The target is a KOW domain-containing protein from Eubacteriales, possibly a single domain of it: MCSHVSDLVISLAGRDRDEVMLVVREEENFLWLANGKLRRAEKPKRKKRRHTTFVAHCDERTREKLLTTGRLTNSDIRKALSIWAGENQNTDQERESEHG

The starting binder is a 124-residue nanobody (VHH): QVQLVESGGGLVQAGGSLRLSCAASRYTSSLLESAWFRRAPGKEREFVAAINRGGSNTYYADSVKGRFTISRDHAKNTVSLQMNSLRPEDTAVYYCAILLRRTVGGDDIYRMYWGQGTRVTVSA

Modelled complex:
């Protein structure tokens, strides 16, 4: 599956291996990725397509904003990742499970 | 320390079907996004299918659309992959993956965690 701008992908190599990020820009053989935290929208990471794999399309509102305006804020990116993850406003459930 | 256990792999002839299952343990809460990936010999992991926490949204790789169906059972914290019309090119080790939110170096990130994999072999 080919990944495009606005898609969510997993990094397959490097120090960010296994991290899910949003594609903010694409080239023929490269994707530019951001997570809206340390990997900020204004300084995305350029990765070879083969070092990524598709996970999902982001929500339609985020996709539309990126495709029509050409940019997302860091808050937009964090929200898109949270929506994909299915998190509500309470994110404590992934804190290590002292309850497990 | 979430633990993922895949099952349901095996040998099947082309055109056949298999159902893979993945159970998460050591968590009392619902899984976040869940997915299946696969790795054919000598290749990198590739996406197969994903399902959101609520179960309402599914996504598939083009190569498996119409043949594979991902589903989940919220009560048992399991995710399944029904694979129909199997082809020799579907031969791979299939990995269950779950999405977790983790704090790393003071930064919250989303990271996939993987099971050990279950082998699927599709003979011509």
């Amino acid at each position: 599956m080919c990944s495009h701008v606005s898609d969510l992908v997993i990094s397959l190599a490097g120090r960010d291996r296994d991290e899910v990020m949003l594609v903010v820009r694409e080239e023929e053989n490269f994707l530019w990725l951001a997570n809206g935290k340390l990997r900020r929208a204004e300084k995305p990471k350029r990765k070879k397509r083969r070092h990524t794999t598709f996970v999902a399309h982001c929500d339609e509102r985020t996709r539309e904003k990126l495709l029509t305006t050409g940019r997302l804020t860091n808050s937009d990116i964090r929200k898109a990742l949270s929506i994909w993850a299915g998190e509500n406003q309470n994110t404590d459930q992934e804190r290590e499970s002292e309850h497990g | 320390q979430v633990q993922l256990v895949e099952s349901g792999g095996g040998l099947v002839q082309a055109g056949g079907s298999l159902r893979l299952s993945c159970a998460a343990s050591r968590y009392t809460s619902s899984l976040l996004e869940s997915a299946w990936f696969r790795r054919a010999p000598g290749k990198e992991r590739e996406f197969v299918a994903a399902i959101n926490r609520g179960g309402s949204n599914t996504y598939y790789a083009d190569s498996v659309k119409g043949r594979f169906t991902i589903s989940r059972d919220h009560a048992k914290n399991t995710v399944s992959l029904q694979m129909n019309s199997l082809r020799p090119e579907d031969t791979a080790v299939y990995y269950c993956a779950i999405l977790l939110r983790r704090t790393v170096g003071g930064d919250d990130i989303y990271r996939m965690y993987w099971g050990q994999g279950t082998r699927v072999t599709v003979s011509a």

The target site spans strands bearing Ile10, Asp18, Val20, Phe54 and Val55, a helical region that includes Leu81, Trp84, Ala85, Asn88 and Gln89, and loop residues such as Met1 and Lys37. Numbering is sequential along each chain, rather than by an antibody scheme. All structures and outcomes here are computed, not measured.

Each design adds one mutation to the parent, the best design so far. The first parent is the starting nanobody, which cannot be placed on the target with confidence.

## Design 1: R102E

Q: The binder's Arg102 lies in CDR3, the third binding loop, with no contacts that can be trusted. What does reversing its charge with R102E do?

A: The score is essentially unchanged, and the parent stays. The placement remains uncertain, so there is no structural explanation to offer.

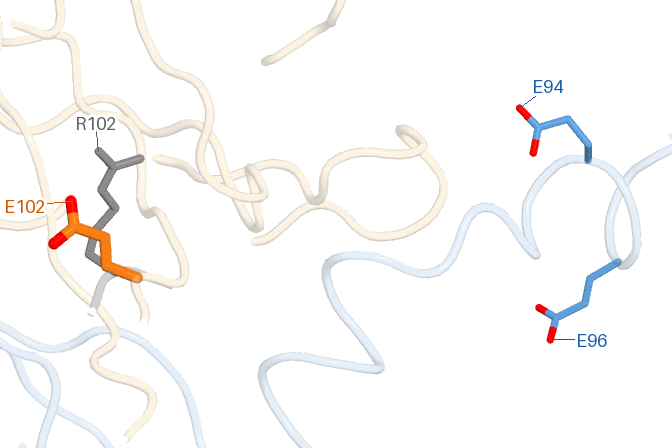
R102E is shown with target Glu94 and Glu96, with the old side chain gray, the new one orange and target residues blue. Throughout, dashed lines are the polar contacts of just the one model drawn; only those that persist from model to model count as bonds in the text.

## Design 2: R53D

Q: The binder's Arg53, in CDR2, also has no reliable partners. How does R53D, which makes it short and acidic, fare?

A: It is expected to hurt and is dropped. The position may prefer length or positive charge, but without a dependable complex that is a guess.

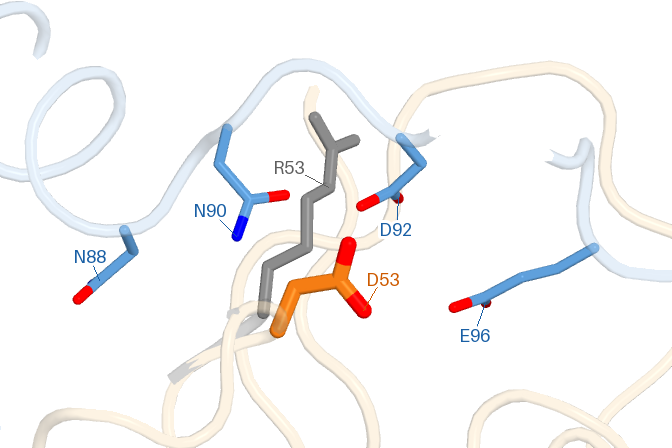
R53D is shown with target Asn88, Asn90, Asp92 and Glu96, with the old binder laid onto the new pose.

## Design 3: Y110S

Q: Y110S trades a large aromatic side chain in CDR3, its contacts unknown, for a small one that still carries a hydroxyl. Does the ring matter?

A: Apparently so, as the design is inferior by the score. Neither version docks convincingly, but the result suggests that a hydroxyl alone cannot stand in for tyrosine.

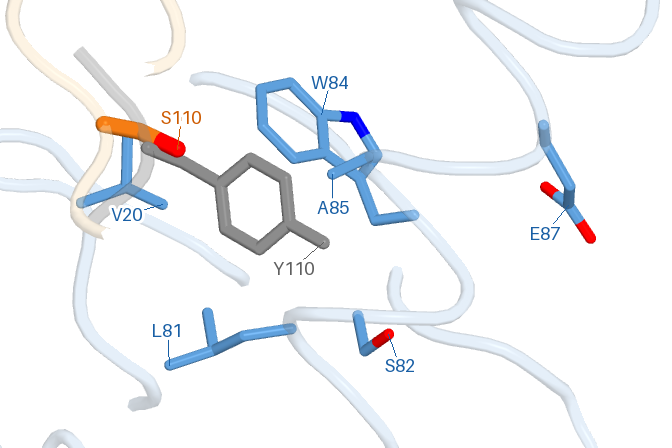
Y110S is shown among target Val20, Leu81, Trp84 and Ala85.

## Design 4: Y110H

Q: What if the same binder tyrosine becomes a smaller, more polar ring, through Y110H?

A: This is a predicted loss too, and Tyr110 stays. The binding mode is still unresolved, though both substitutions fit a need for tyrosine's larger ring.

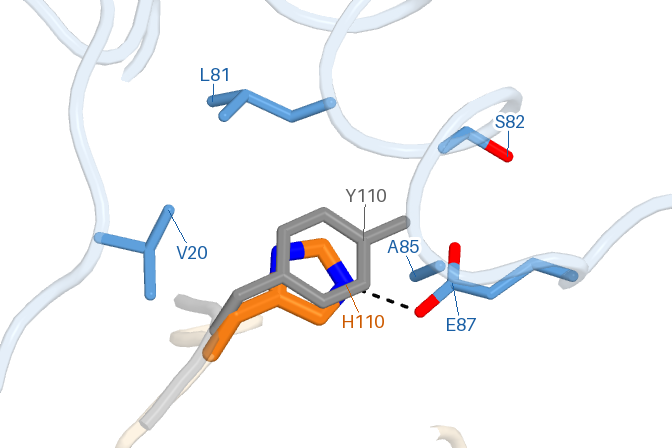
Y110H is shown among target Val20, Leu81, Ala85 and Glu87.

## Design 5: M112N

Q: The binder's Met112 is a flexible, nonpolar CDR3 residue with no established contacts. What follows when M112N makes it shorter and polar?

A: The prediction hardly moves, so the parent is kept. No trustworthy placement emerges to explain why.

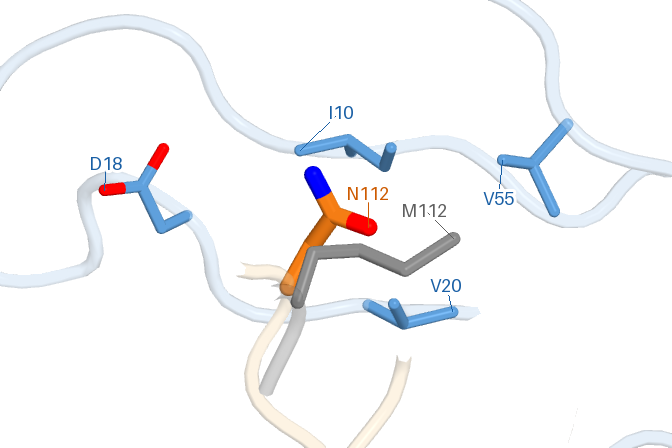
M112N is shown with target Ile10, Asp18, Val20 and Val55.

## Design 6: E33L

Q: The binder's Glu33 is an acidic CDR1 residue whose partners are likewise uncertain. How does the nonpolar replacement E33L compare?

A: It is superior by the score and becomes the parent. The nanobody now has a credible placement, with Leu33 against the target's Trp84. A neutral side chain probably suits that aromatic surface better than a carboxylate, which is costly to withdraw from water.

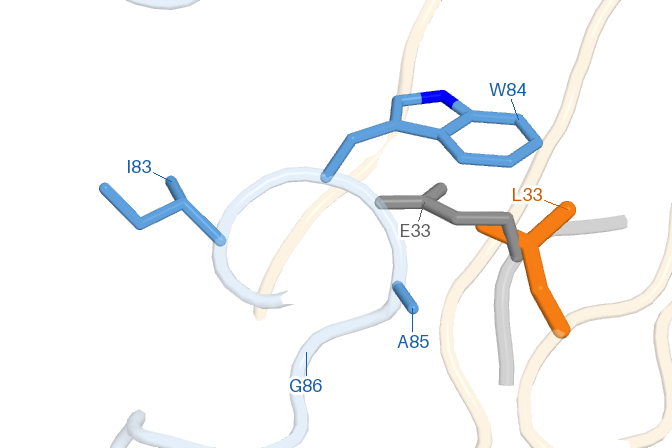
E33L is shown with target Ile83, Trp84, Ala85 and Gly86.

## Design 7: L32I

Q: Next door in CDR1, Leu32 rests against the target's Ala85 and Glu87. What comes of L32I, which keeps the size but moves the branch point?

A: A large predicted loss follows, and Leu32 stays. The complex becomes uncertain again. Isoleucine branches closer to the backbone, which this parent's arrangement may not accommodate.

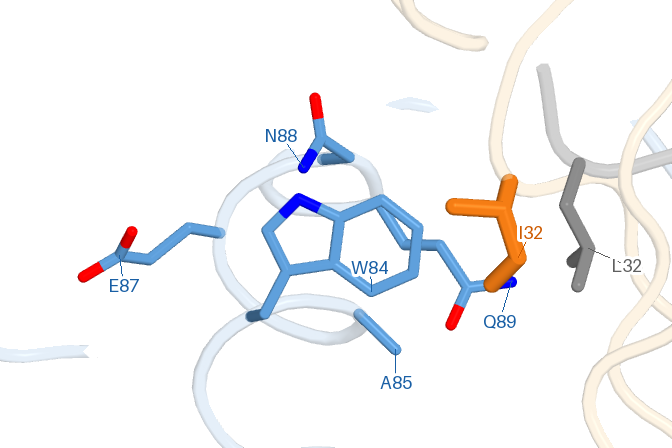
L32I is shown with target Trp84, Ala85, Glu87, Asn88 and Gln89.

## Design 8: Y110I

Q: In this parent, Tyr110 lies against the target's Val20, Leu81, Ala85 and Glu87. It also hydrogen-bonds to Glu87 and, backbone to backbone, to Val20. How does the nonpolar, branched Y110I fare?

A: It is far inferior by the score and is discarded. No reliable placement survives. With serine and histidine also losing on the earlier parent, the likely requirement is tyrosine's reach and broad face, which span strand and helix.

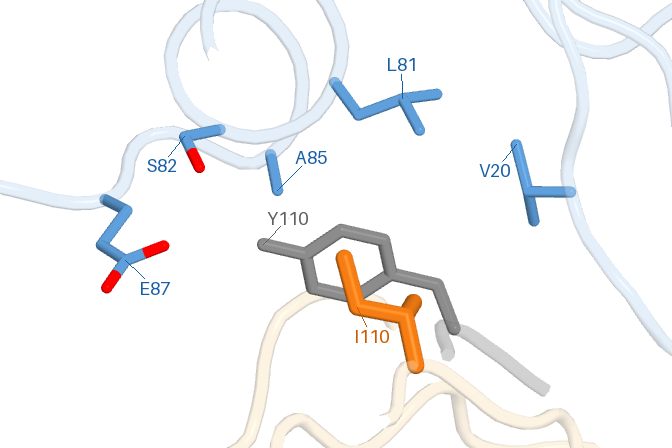
Y110I is shown among target Val20, Leu81, Ala85 and Glu87.

## Design 9: I109N

Q: Ile109, in CDR3, leans on the target's Glu19. What happens when I109N offers that acidic neighbor an amide?

A: The mutation is expected to hurt badly, so the parent stands. The nanobody no longer docks with confidence. Isoleucine favors extended backbones and may help hold the adjacent Tyr110 in place, though its own modest contact does not explain so large an effect.

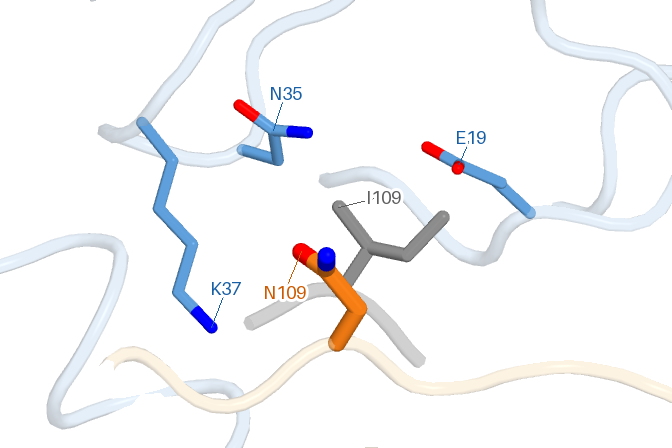
I109N is shown with target Glu19, Asn35 and Lys37.

## Design 10: L33Q

Q: The binder's Leu33 sits against the target's Trp84. What is the effect of L33Q, which restores the shape of the original glutamate without its charge?

A: It brings a predicted gain and is carried forward. Gln33 still lies against Trp84 and adds a hydrogen bond to its backbone. The nanobody shifts, and its framework Phe47 loses contact with the target's Phe54. Since leucine and glutamine both improve on glutamate, charge was probably the original obstacle, while the amide adds a hydrogen-bond donor.

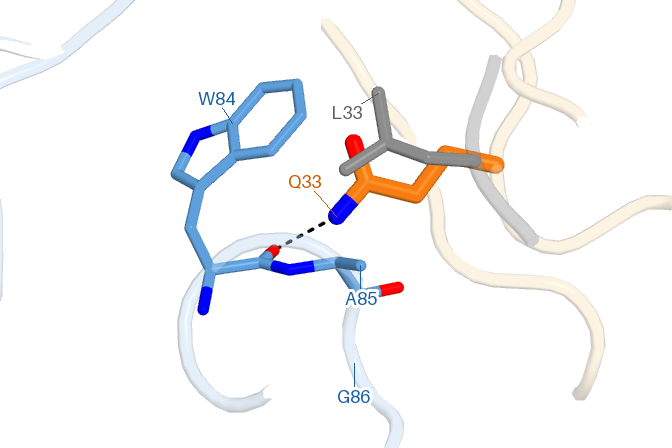
L33Q is shown with target Trp84, Ala85 and Gly86.

## Design 11: M112A

Q: The binder's Met112 now contacts the target's Ile10 and shares a backbone hydrogen bond with Asp18. What does trimming it to a methyl group with M112A do?

A: The predicted gain is large, and this design becomes the parent. Ala112 keeps both interactions while the nanobody repositions. Binder Leu32 leaves target Glu87 and gains Trp84 and Gln89. Binder Gln33 meets target Asn88 but loses its bond to the Trp84 backbone, and binder Leu99 parts from target Ala85.

A very small side chain may let the surfaces settle together. Asparagine, neutral in effect on an earlier parent, may have been too large or too polar to do so.

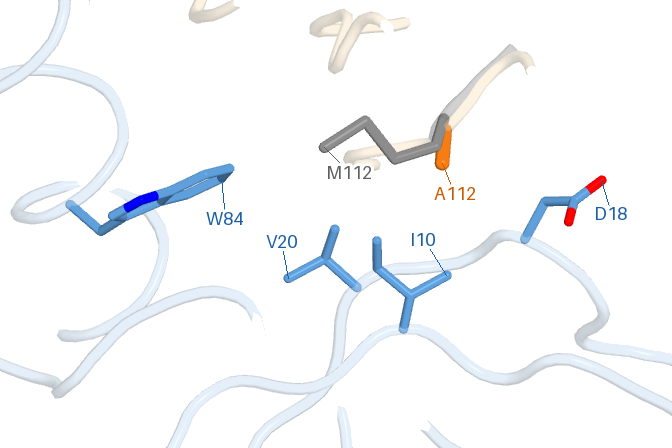
M112A is shown with target Ile10, Asp18, Val20 and Trp84.

## Design 12: L32I

Q: With Gln33 and Ala112 in place, the binder's Leu32 touches the target's Trp84, Ala85 and Gln89. How does L32I fare in this setting?

A: This time it is expected to help, and it is kept. Ile32 retains those partners and adds Asn88. The backbones of binder Ser30 and Leu31 gain hydrogen bonds to target Gln89, and binder Tyr59 reaches target Met1. The same mutation was a large loss in design 7, so the intervening shifts have probably created a space that suits isoleucine's shape.

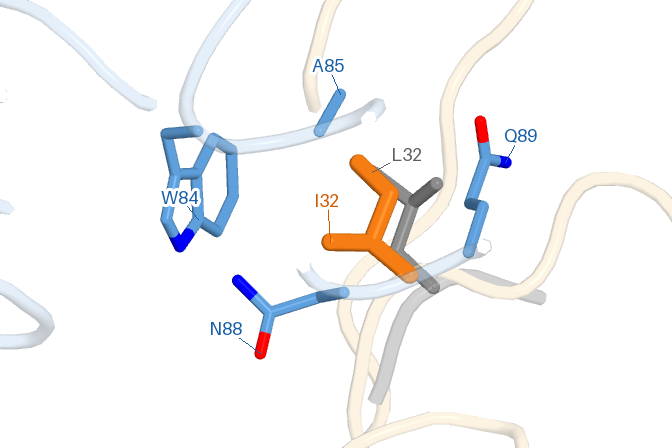
L32I is shown with target Trp84, Ala85, Asn88 and Gln89.

## Design 13: G54N

Q: Gly54, in CDR2, only grazes the target's Asn88. What does adding a polar side chain with G54N change?

A: Little changes by the score, and the parent stays. Asn54 merely brushes the target's Thr91, suggesting a position too peripheral for the amide to contribute.

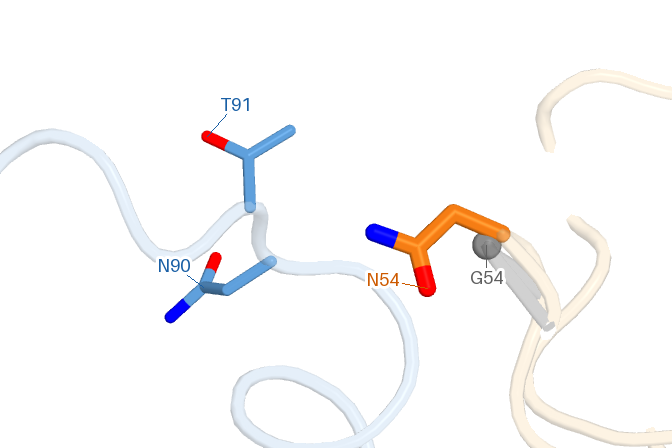
G54N is shown with target Asn90 and Thr91.

## Design 14: D108N

Q: Asp108, in CDR3, hydrogen-bonds through its backbone to the target's Lys37. What is the result of removing its charge with D108N?

A: The design is about level with the parent and is not adopted. Asn108 has no consistent target contact, while binder Ile109 gains one with target Glu19. These changes may offset each other, or both may matter little.

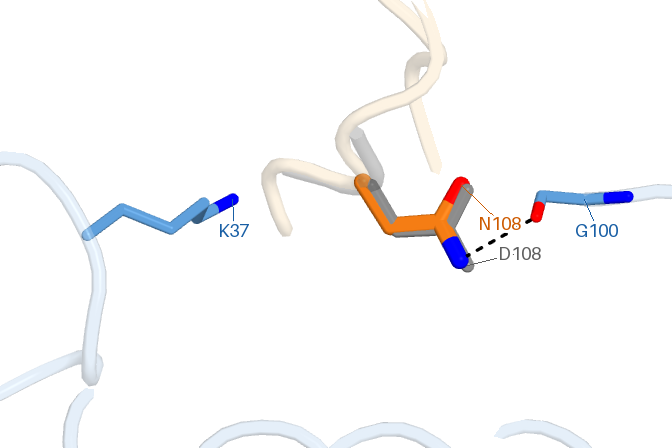
D108N is shown with target Lys37 and Gly100.

## Design 15: S30N

Q: Ser30, in CDR1, uses its backbone to hydrogen-bond to the target's Gln89. How does the bulkier S30N compare?

A: Neither gain nor loss is predicted, so serine stays. The bond persists, as is plausible for one that does not use the side chain. Binder Ile109 again picks up target Glu19, without evident benefit.

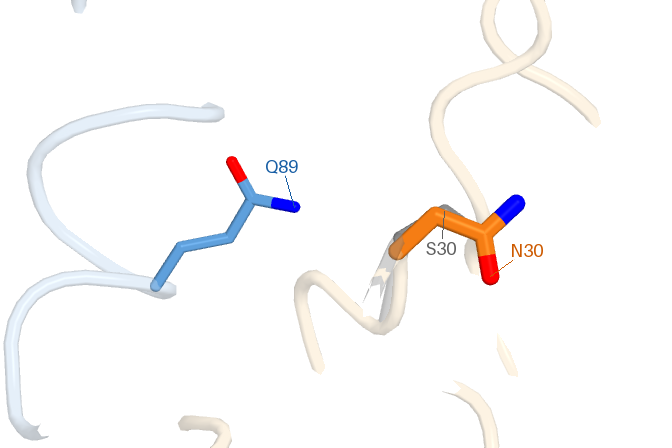
S30N is shown beside target Gln89.

## Design 16: S30Q

Q: S30Q puts a longer amide at the same binder position, whose backbone bonds to target Gln89. Does the extra reach make a difference?

A: The score is again about the same, and the parent is retained. Gln30 makes the same backbone bond, supporting the idea that these polar side chains are interchangeable here.

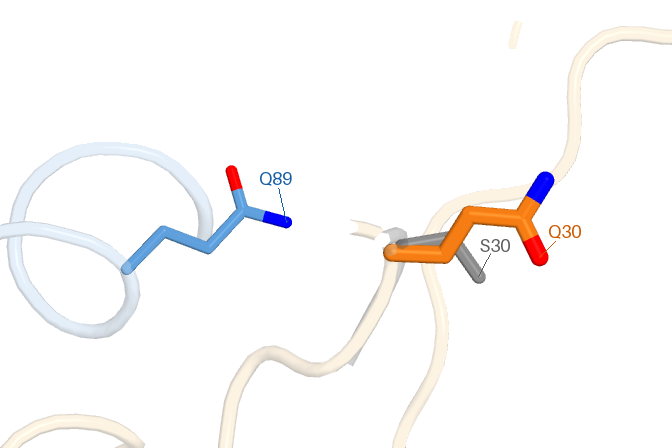
S30Q is shown beside target Gln89.

## Design 17: L99R

Q: Leu99, in CDR3, touches the target's Ile10, Val55 and Trp84. What happens with L99R, which introduces a long, positively charged side chain?

A: The design is far inferior by the score, and Leu99 stays. Confidence in the placement is lost. Arginine can stack on tryptophan, but here it probably forces charge and bulk into a nonpolar patch.

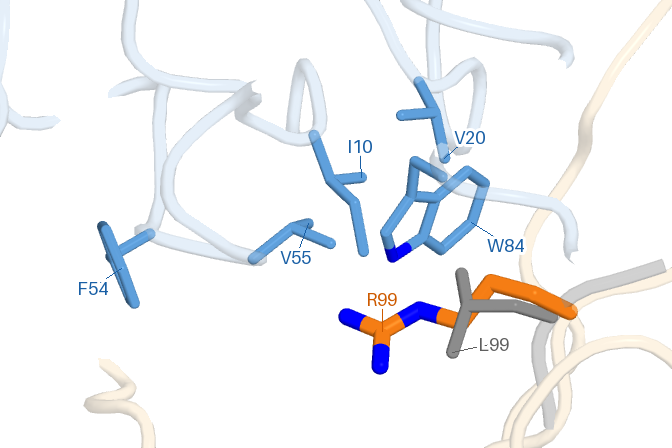
L99R is shown among target Ile10, Val20, Phe54, Val55 and Trp84.

## Design 18: I109L

Q: In the current parent, Ile109 makes only glancing contact with the target's Lys37. How does its isomer fare in I109L?

A: It is a predicted tie, and the parent is kept. Leu109 just skims the target's Glu19 and Lys37. Set beside the loss with asparagine, this suggests that nonpolar character matters more than exact shape, although the two mutations have different parents.

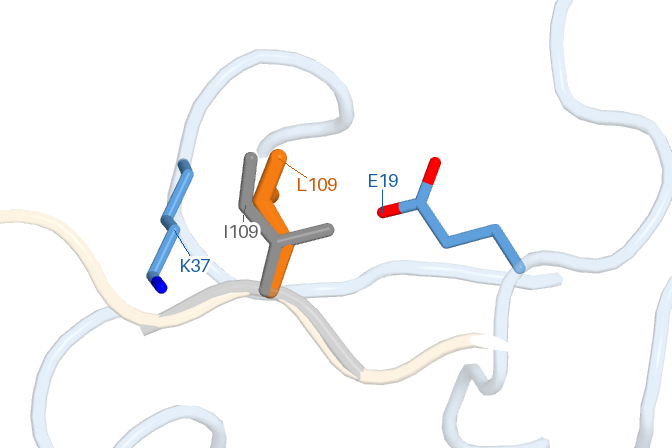
I109L is shown with target Glu19 and Lys37.

## The design as a whole

The best overall is design 12, which carries L32I, E33Q and M112A and is far superior to the start by the score: QVQLVESGGGLVQAGGSLRLSCAASRYTSSLIQSAWFRRAPGKEREFVAAINRGGSNTYYADSVKGRFTISRDHAKNTVSLQMNSLRPEDTAVYYCAILLRRTVGGDDIYRAYWGQGTRVTVSA

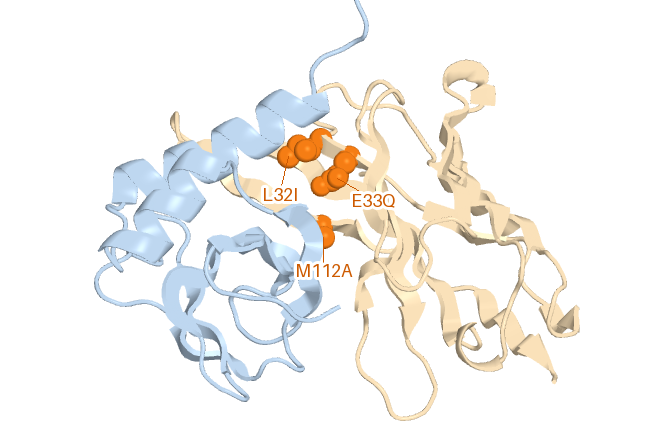
The whole final complex is shown with the target pale blue, the binder pale orange and the side chains changed by L32I, E33Q and M112A as orange spheres.

The final interface is modelled with confidence, and the predictions favor a binder that covers the target's nonpolar surface from Ile10 to Trp84. Binder Leu99 bridges those residues, and Tyr110 stretches from target Val20 to Leu81, Trp84 and Ala85. The framework takes part too, with Phe37 and Trp114 on target Ile10 and Phe47 back on Phe54, though these positions are untested.

Polar contacts surround this center. The backbones of binder residues 110 and 112 pair with target Val20 and Asp18, and those of residues 30 and 31 bond to Gln89. Binder Gln33 hydrogen-bonds to target Trp84, Arg53 bonds to Asn88 and Gln89, and Arg111 forms a salt bridge with Asp18.

For the binder's side chains, the predictions favor tyrosine at 110, leucine at 99, a small alanine at 112 and an uncharged residue at 33, with glutamine the best tried. Isoleucine is preferred at 32, but only in the parent that already has Gln33 and Ala112. Positions 30, 54 and 108 tolerate the amides tried, and 109 accepts isoleucine or leucine. The predictions argue against acidic residues at 33 and 53, arginine at 99, asparagine at 109, and giving up the tyrosine at 110.